# Antibody changes against a glutaredoxin family protein

The target is a glutaredoxin family protein from an Acidimicrobiia bacterium: MSTVPLGIEFVTRKGCPLCDEALPTVRSVASSLGVPVNLRDVDEDPALVDLSDRVPVVLSASGQVLAEGEISSIGLWFRLAMGRLAGF

The starting antibody Fv, with heavy (H:) and light (L:) chains each numbered sequentially: VH: QVQLVQSGAEVKKPGASVKVSCKASGYTFTNDLVSWVRQAPGQGLEWMGWIFSYIGKTSYNQKLQGRVTMTTDTSTSTAYMELRSLRSDDTAVYYCARNPVNVEEPVDYWGQGTLVTVSS VL: DIVMTQSPDSLAVSLGERATINCKSSQSLFDPDFNINYLTWYQQKPGQPPKLLIYWASNRASGVPDRFSGSGSGTDFTLTISSLQAEDVAVYYCQSSHNYGATFGQGTKLEIK

Computed backbone of the complex, before any changes:
Amino acid sequence: MSTVPLGIEFVTRKGCPLCDEALPTVRSVASSLGVPVNLRDVDEDPALVDLSDRVPVVLSASGQVLAEGEISSIGLWFRLAMGRLAGF
Amino acid sequence: QVQLVQSGAEVKKPGASVKVSCKASGYTFTNDLVSWVRQAPGQGLEWMGWIFSYIGKTSYNQKLQGRVTMTTDTSTSTAYMELRSLRSDDTAVYYCARNPVNVEEPVDYWGQGTLVTVSS
Amino acid sequence: DIVMTQSPDSLAVSLGERATINCKSSQSLFDPDFNINYLTWYQQKPGQPPKLLIYWASNRASGVPDRFSGSGSGTDFTLTISSLQAEDVAVYYCQSSHNYGATFGQGTKLEIK
């Protein structure tokens, strides 16, 4: 049985340069850990309205904010990796 | 069958450097967390740092004052830890531990330990 | 920095009796985003490397006997051995994973009374 966290959501918007810059980082980090990434458009989903002025945002499967704005590769990596490691 | 084999014991003088190796056999993945932990005689465990073998990112214990460097060679499944400017209180058994990141079950593997003795 | 404090430093317990080891951290180890406490227990026998016993405060590692259990949350954690066996003589360490690093407790030496 897997002990890793469920996939993550990348909340973005069309025409968002900061989002476009962050996406490769988020995909690379998630890929290195085998974590699926789902893209969601903040303007197409009413459930995301509270995030409209905050994109890009990375959410856990439970809806907690894991990273936003200028997303650090090593910071996001460690957040995701802690859920996969038994020790350390 | 997974085995981690570390390089042999070393005797060093203060001010020298030591480089300990940790070779893995019995598995083919290279995306793992390699941790280095040391234990002075009769003392507890001290975490020295991590290296993620695939991406090469590191995190070191600040108490080592920047004296440590960790590297990997994925072609040989070997991790290395170098400790510089050795002092007598660096005398310890040095362990490597490897934790595969992209497997379904959490597990760690430990090397047998490497005694490093620092004396005048 | 996180400080990890174990109690007691040593204990002696009769065969078949319960052994209890406590571990306190100076900061909460609970991550609400993943509902995980980043607290790990290790067993170390003389001349051997440490062996993983418990991860995420309460999950028993593969191959660890059912008599070992972990409990606690936040800052206070407990390792329990429900019926001590001779092979359980060892030093036990708790360890936090926090701030891109790890910190071990000072260890608890367990002996047969």

Every structure and binding outcome here is predicted by computation, not measured.

## H:Ser35Asn, H:Ala97Gln, H:Val101Trp and L:Phe34Tyr

H:Ser35 and, faintly, H:Ala97 touch target Phe88. H:Val101 meets target Leu33 and Trp77, and L:Phe34 meets target Pro5, Leu66, Arg79 and Leu80. The mutant's predicted interface is less stable, with no reliable pose. Every replacement is larger, so crowding is plausible.

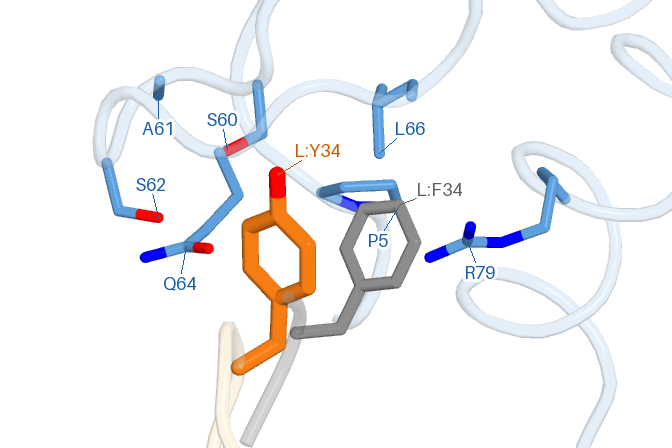
L:Phe34Tyr overlaid on the baseline pose near Pro5, Leu66 and Arg79, with the old side chain gray, the new orange and target residues blue. These views use one predicted model apiece and draw its polar contacts as dashes; the description keeps to bonds found in a majority of the models.

## H:Phe52Leu and H:Pro106Leu

H:Phe52, in CDR-H2, lies against target Trp77 and Phe78, while H:Pro106, in CDR-H3, touches target Ala86. This mutant is predicted to perform worse than the baseline. Its placement is uncertain, and either the lost aromatic ring or a loosened loop could be responsible.

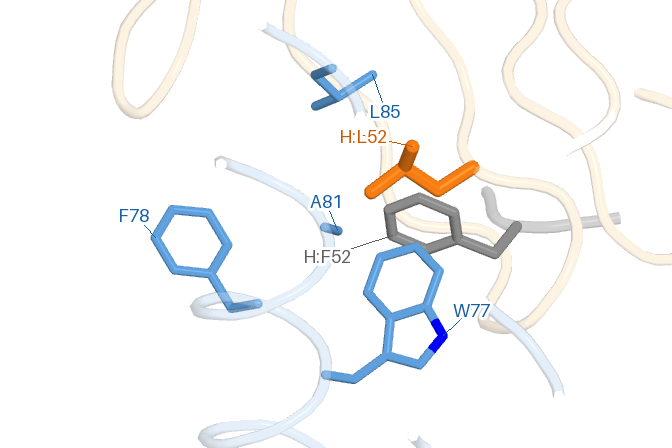
H:Phe52Leu beside target Trp77 and Phe78.

## H:Ser35Gly, H:Ile55Leu, L:Tyr38Phe and L:Tyr55Arg

H:Ser35 contacts target Phe88, and H:Ile55 target Trp77. L:Tyr38 grazes target Met82 and Gly83, while framework L:Tyr55 rests against target Ala86. Predicted binding is lower, and no clear pose emerges. Arginine may suit a methyl-bearing neighbour poorly, but its effect is not isolated.

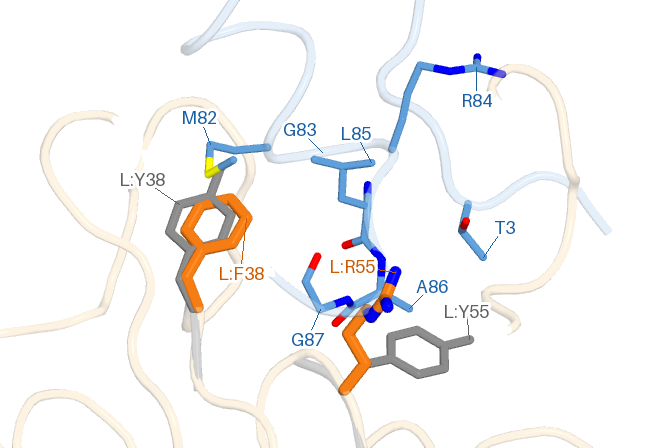
L:Tyr55Arg and L:Tyr38Phe overlaid near target Met82, Gly83 and Ala86.

## H:Phe52Leu, H:Pro106Leu and L:Pro32Ser

The changes facing target Trp77, Phe78 and Ala86 return, joined by one at L:Pro32, which has no consistent target contact. The modelled association seems to deteriorate, again without a dependable pose. The added serine does not rescue the pair.

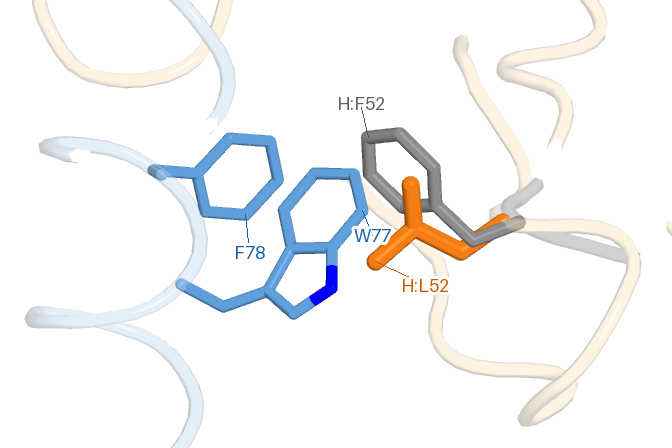
H:Phe52Leu overlaid near target Trp77 and Phe78.

## H:Phe52Leu, L:Tyr38His and L:Gln95Phe

H:Phe52 contacts target Trp77 and Phe78, L:Tyr38 skims target Met82 and Gly83, and L:Gln95, in CDR-L3, just reaches target Phe88. Predicted binding improves, and this mutant becomes the baseline.

H:Leu52 keeps both aromatic partners, L:His38 also brushes target Leu85, and L:Phe95 lies against target Gly87 and Phe88, although H:Trp47 and L:Ala102 lose Phe88. Added nonpolar contact may help. Since leucine is tolerated at H:52 here, suspicion for the earlier losses shifts toward H:Pro106Leu.

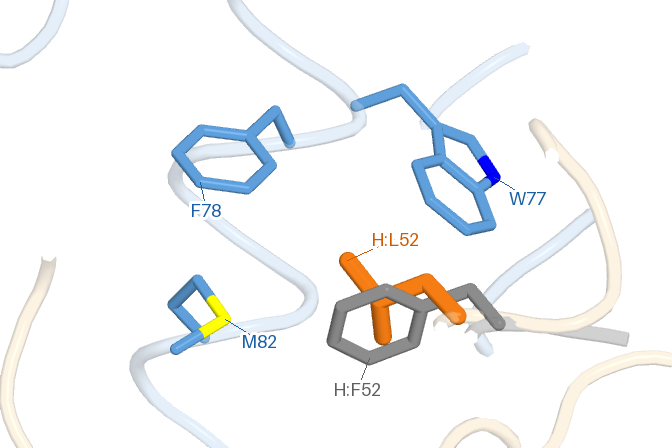
H:Phe52Leu near target Trp77, Phe78 and Met82, with the old binder overlaid on the new pose.

## H:Leu33Tyr, L:Asp33Asn and L:Ser96Met

H:Leu33 contacts target Leu85 and Phe88. L:Asp33, in CDR-L1, forms a salt bridge with target Arg79 and backbone hydrogen bonds to target Ser60 and Ser62. L:Ser96 grazes target Gly87. The predicted interface is far less stable, with no settled pose. Asparagine cannot make a salt bridge, and tyrosine may overfill the leucine's space.

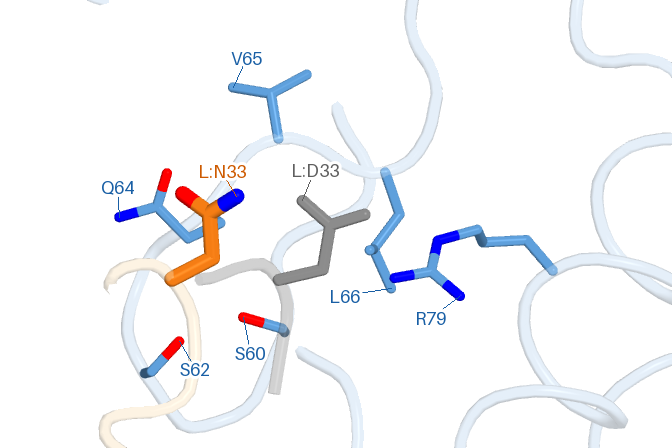
L:Asp33Asn overlaid near target Ser60, Ser62 and Arg79.

## H:Ser35Val and L:Tyr55Leu

H:Ser35 adjoins target Phe88, and L:Tyr55 adjoins target Ala86. The mutant is expected to perform worse than the baseline and cannot be placed reliably. Both replacements are nonpolar, so matching the target's hydrophobic character seems insufficient; shape or the lost hydroxyl groups may matter.

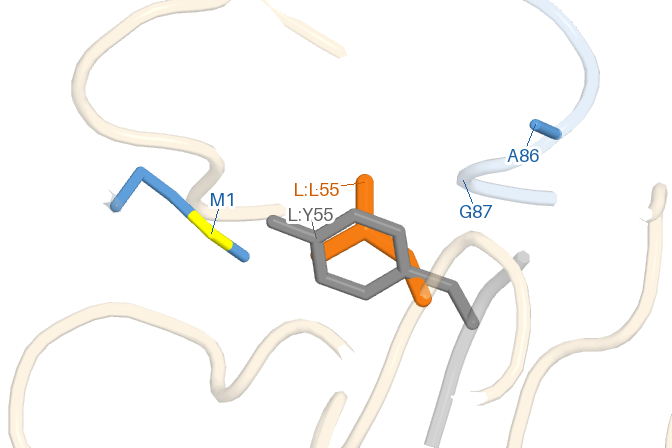
L:Tyr55Leu near target Ala86 and Gly87.

## H:Asn99Arg, H:Asn102Tyr, L:Phe34Leu and L:Tyr55Ile

In CDR-H3, H:Asn99 lightly contacts target Leu85 and Phe88, and H:Asn102 meets target Leu33. L:Phe34 touches target Leu6, Arg79, Leu80 and Gly83, and L:Tyr55 target Ala86. Computed binding is much lower, and the pose is unresolved. Losing the aromatic rings could cost contact, while arginine would bring charge into nonpolar surroundings.

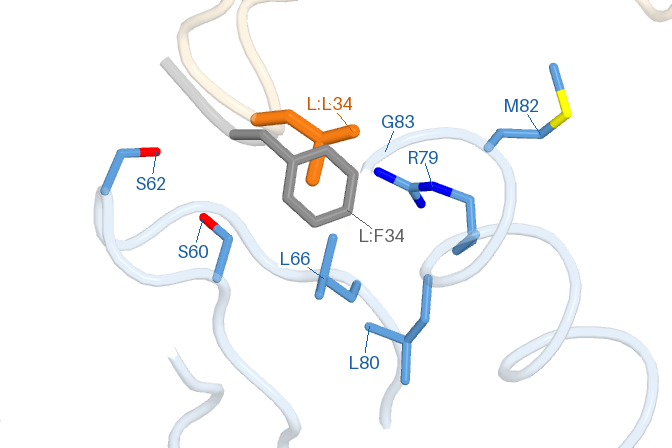
L:Phe34Leu near target Arg79, Leu80 and Gly83.

## L:His38Arg, L:Phe95Gln, L:Ser96Asp and L:Gly101Asp

L:His38 brushes target Met82, Gly83 and Leu85. L:Phe95 contacts target Gly87 and Phe88, L:Ser96 grazes Gly87, and L:Gly101 has no regular partner. The predicted association improves greatly, and all these changes enter the baseline.

L:Arg38 hydrogen-bonds to the backbone of target Met82, Gly83 and Leu85, where a helix ends. Exposed carbonyl oxygens at a helix's C-terminal end suit a positively charged donor. The restored L:Gln95 bonds to the backbone of target Phe88, while the new aspartates make little or no contact. The hydrogen bonds plausibly outweigh some lost contacts with target Arg79, though no change is tested alone.

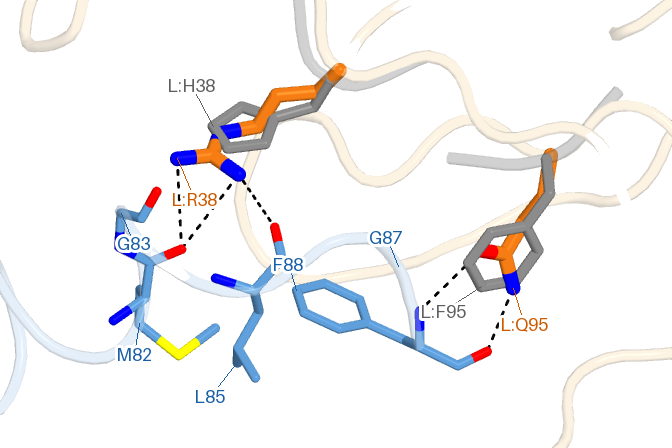
L:His38Arg and L:Phe95Gln with target Met82, Gly83, Leu85 and Phe88.

## L:His98Leu and L:Asp101Thr

In CDR-L3, L:His98 makes no lasting target contact, and L:Asp101 only skims target Phe88. Relative to the baseline, predicted binding improves, so both changes are kept. L:Leu98 still has no steady partner and L:Thr101 still skims Phe88, leaving the gain unexplained by contacts.

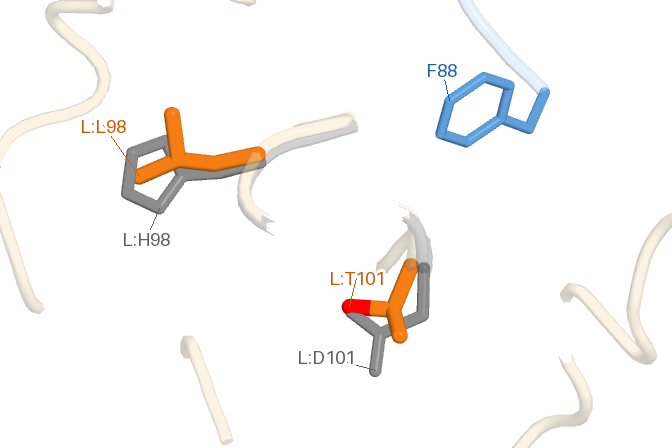
L:Asp101Thr and L:His98Leu with target Phe88.

## H:Leu33Asp, H:Ser35Thr and L:Gln95Asn

H:Leu33 nestles among target Met82, Leu85 and Phe88. H:Ser35 also touches Phe88, and L:Gln95 bonds to its backbone. The modelled interface is much less stable, with no trustworthy pose. Burying aspartate in a hydrophobic cluster is probably costly, and asparagine may be too short for glutamine's hydrogen bond.

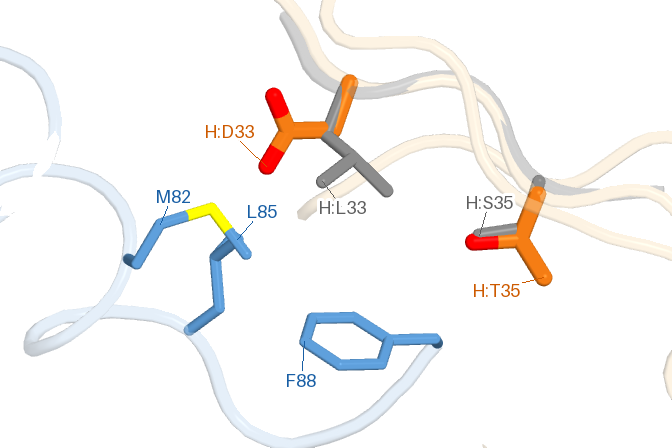
H:Leu33Asp and H:Ser35Thr overlaid near target Met82, Leu85 and Phe88.

## H:Ser35Arg, H:Ile55Pro, H:Glu104Ser and L:Tyr55Arg

H:Ser35 meets target Phe88, and H:Ile55 covers target Ile74, Trp77 and Phe78. H:Glu104 has a backbone hydrogen bond with target Arg84, and L:Tyr55 touches target Ala86. This mutant is predicted to perform far worse, and its position is uncertain. The arginines face nonpolar partners, and proline may distort CDR-H2.

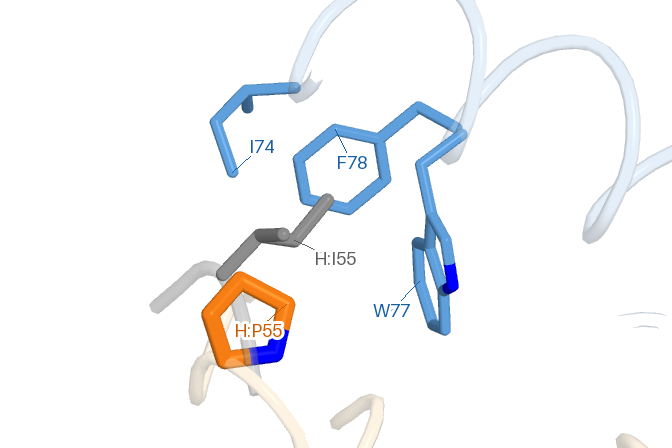
H:Ile55Pro beside target Ile74, Trp77 and Phe78.

## H:Asn31Ile, H:Trp50Met, L:Asp33Ser and L:Phe34Gln

H:Asn31 touches target Trp77, and H:Trp50 spans target Phe78, Met82 and Phe88. L:Asp33 holds target Arg79, Ser60 and Ser62, while L:Phe34 meets target Leu6 and Gly83. Predicted binding is far lower.

The pose shifts. H:Ile31 meets target Leu33, and H:Met50 keeps only Phe88. L:Ser33 and L:Gln34 hydrogen-bond with Arg79, but the salt bridge is gone. These and new CDR-H3 contacts apparently cannot replace the charge pair and broad aromatic surfaces.

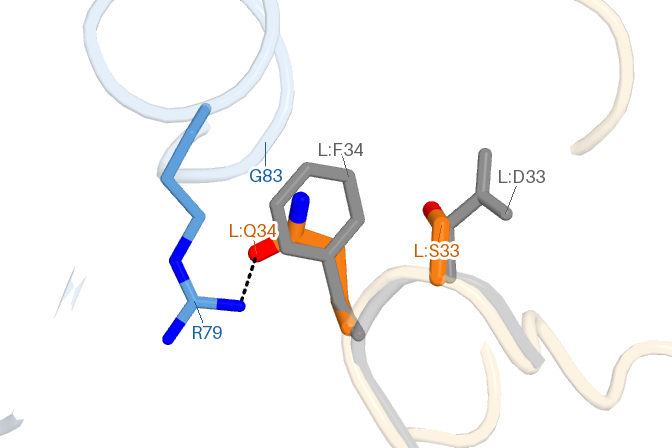
L:Phe34Gln and L:Asp33Ser near target Arg79 and Gly83, with the old binder overlaid on the new pose.

## L:Phe34Thr and L:Gln95Leu

L:Phe34 contacts target Leu6 and Gly83, and L:Gln95 bonds to the backbone of target Phe88. The computed association seems to deteriorate. L:Thr34 retains only Gly83, and L:Leu95 merely brushes target Gly87 and Phe88. H:Ser35 and H:Trp47 trade packing against Phe88 for bonds to its backbone, which apparently does not offset the lost ring and glutamine bond.

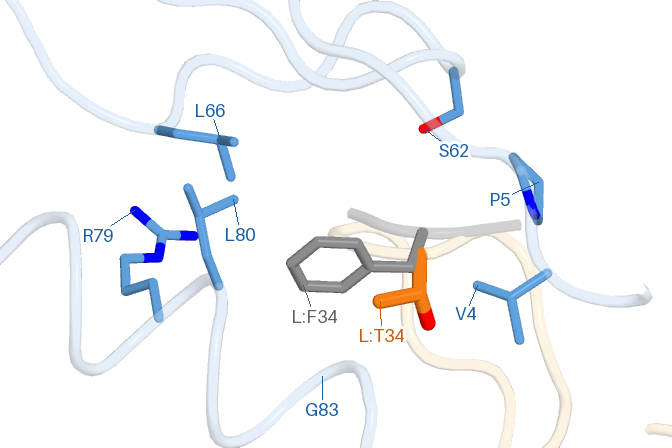
L:Phe34Thr near target Arg79, Leu80 and Gly83.

## H:Ile55Lys and H:Asn102His

H:Ile55 lies across target Ile74, Trp77 and Phe78, while H:Asn102 grazes target Ser32 and Leu33. Predicted binding deteriorates. H:His102 makes firmer contact with Leu33, but H:Lys55 only skims Ile74, and L:Ser97 loses its bond to the backbone of target Ala86. A flexible, charged lysine probably covers this hydrophobic patch poorly.

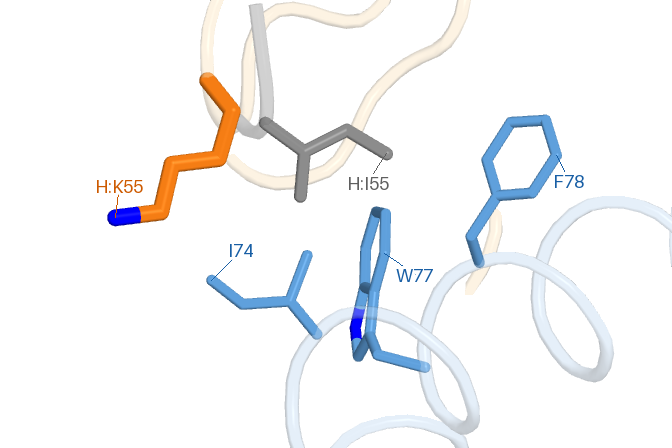
H:Ile55Lys beside target Ile74, Trp77 and Phe78.

## H:Tyr54Leu and L:Phe34Leu

H:Tyr54 rests against target Trp77, and L:Phe34 against target Leu6 and Gly83. The predicted interface is far less stable. H:Leu54 meets target Ser32 instead, and L:Leu34 swaps Leu6 for target Met82, which H:Leu33 and H:Trp50 no longer touch. Leucine may lack the reach and flat face needed at one or both sites.

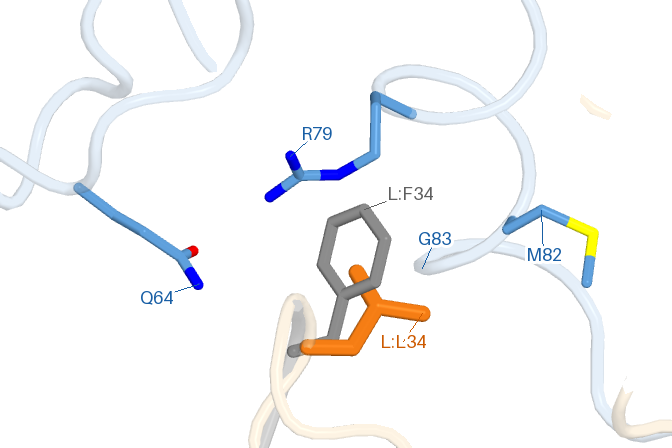
L:Phe34Leu near target Met82 and Gly83, with the old binder overlaid on the new pose.

## H:Glu105Asp, L:Arg38Val, L:Trp56Leu and L:Ser97Phe

H:Glu105 has no consistent partner. L:Arg38, L:Trp56 and L:Ser97 bond to the target backbone between Gly83 and Ala86, and L:Trp56 also covers target Pro5, Leu6 and Arg84. The mutant is expected to perform far worse, and no convincing pose appears. None of the light-chain replacements has a side-chain hydrogen-bond donor, which likely leaves that backbone unsatisfied.

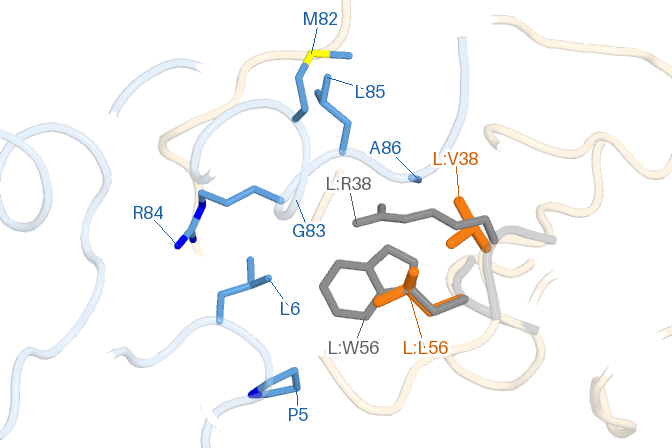
L:Trp56Leu and L:Arg38Val overlaid near target Pro5, Leu6, Gly83 and Leu85.

## H:Val101Glu and L:Thr101Arg

H:Val101 sits among target Leu33, Trp77, Ala81 and Leu85, while L:Thr101 grazes target Phe88. Modelled binding is lower. H:Glu101 gives up that packing for a backbone hydrogen bond with target Arg84, L:Arg101 still only grazes Phe88, and L:Ser97 loses its bond to target Ala86. Charge probably suits the valine's hydrophobic niche poorly.

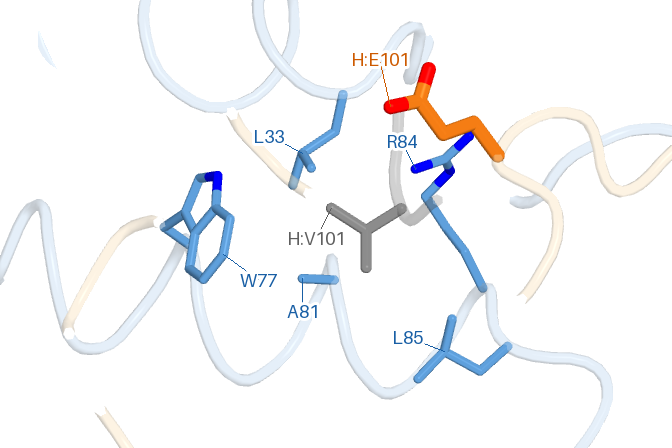
H:Val101Glu among target Leu33, Trp77, Arg84 and Leu85.

## The resulting design

The best design is the baseline established by L:His98Leu and L:Asp101Thr. Relative to the start, it carries H:Phe52Leu, L:Tyr38Arg, L:Ser96Asp, L:His98Leu and L:Gly101Thr. Its predicted binding is far better, with moderate confidence in the interface.

Its sequence: VH: QVQLVQSGAEVKKPGASVKVSCKASGYTFTNDLVSWVRQAPGQGLEWMGWILSYIGKTSYNQKLQGRVTMTTDTSTSTAYMELRSLRSDDTAVYYCARNPVNVEEPVDYWGQGTLVTVSS VL: DIVMTQSPDSLAVSLGERATINCKSSQSLFDPDFNINRLTWYQQKPGQPPKLLIYWASNRASGVPDRFSGSGSGTDFTLTISSLQAEDVAVYYCQDSLNYTATFGQGTKLEIK

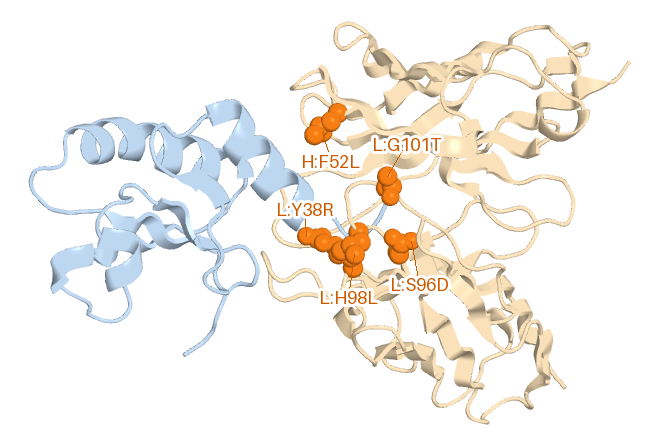
The final complex, with the target pale blue, the binder pale orange and side chains that differ from the start as orange spheres.

## What the target wants from a binder

Because changes always come in groups, preferences at single positions remain inferences.

The predictions favor nonpolar cover for the target's Ile74, Trp77, Phe78, Met82, Leu85 and Phe88. Aliphatic side chains serve at H:33, H:52, H:55 and H:101, with aromatic rings at H:Trp50 and H:Tyr54. Beside Phe88, small H:Ser35 is favored: every mutant replacing it fares worse.

They also favor hydrogen-bond donors along the target backbone from Gly83 to Phe88, supplied by L:Arg38, L:Thr40, L:Trp56, L:Gln95 and L:Ser97. An acidic L:Asp33 pairs with target Arg79. The rings of L:Phe34 and L:Trp56 cover target Leu6, while L:Tyr55 and H:Pro106 meet target Ala86.

The predictions disfavor charges against the hydrophobic patches, added bulk at H:35, smaller replacements for the rings at H:50, H:54, L:34, L:55 and L:56, and loss of the salt bridge or the donors that hold the target's backbone.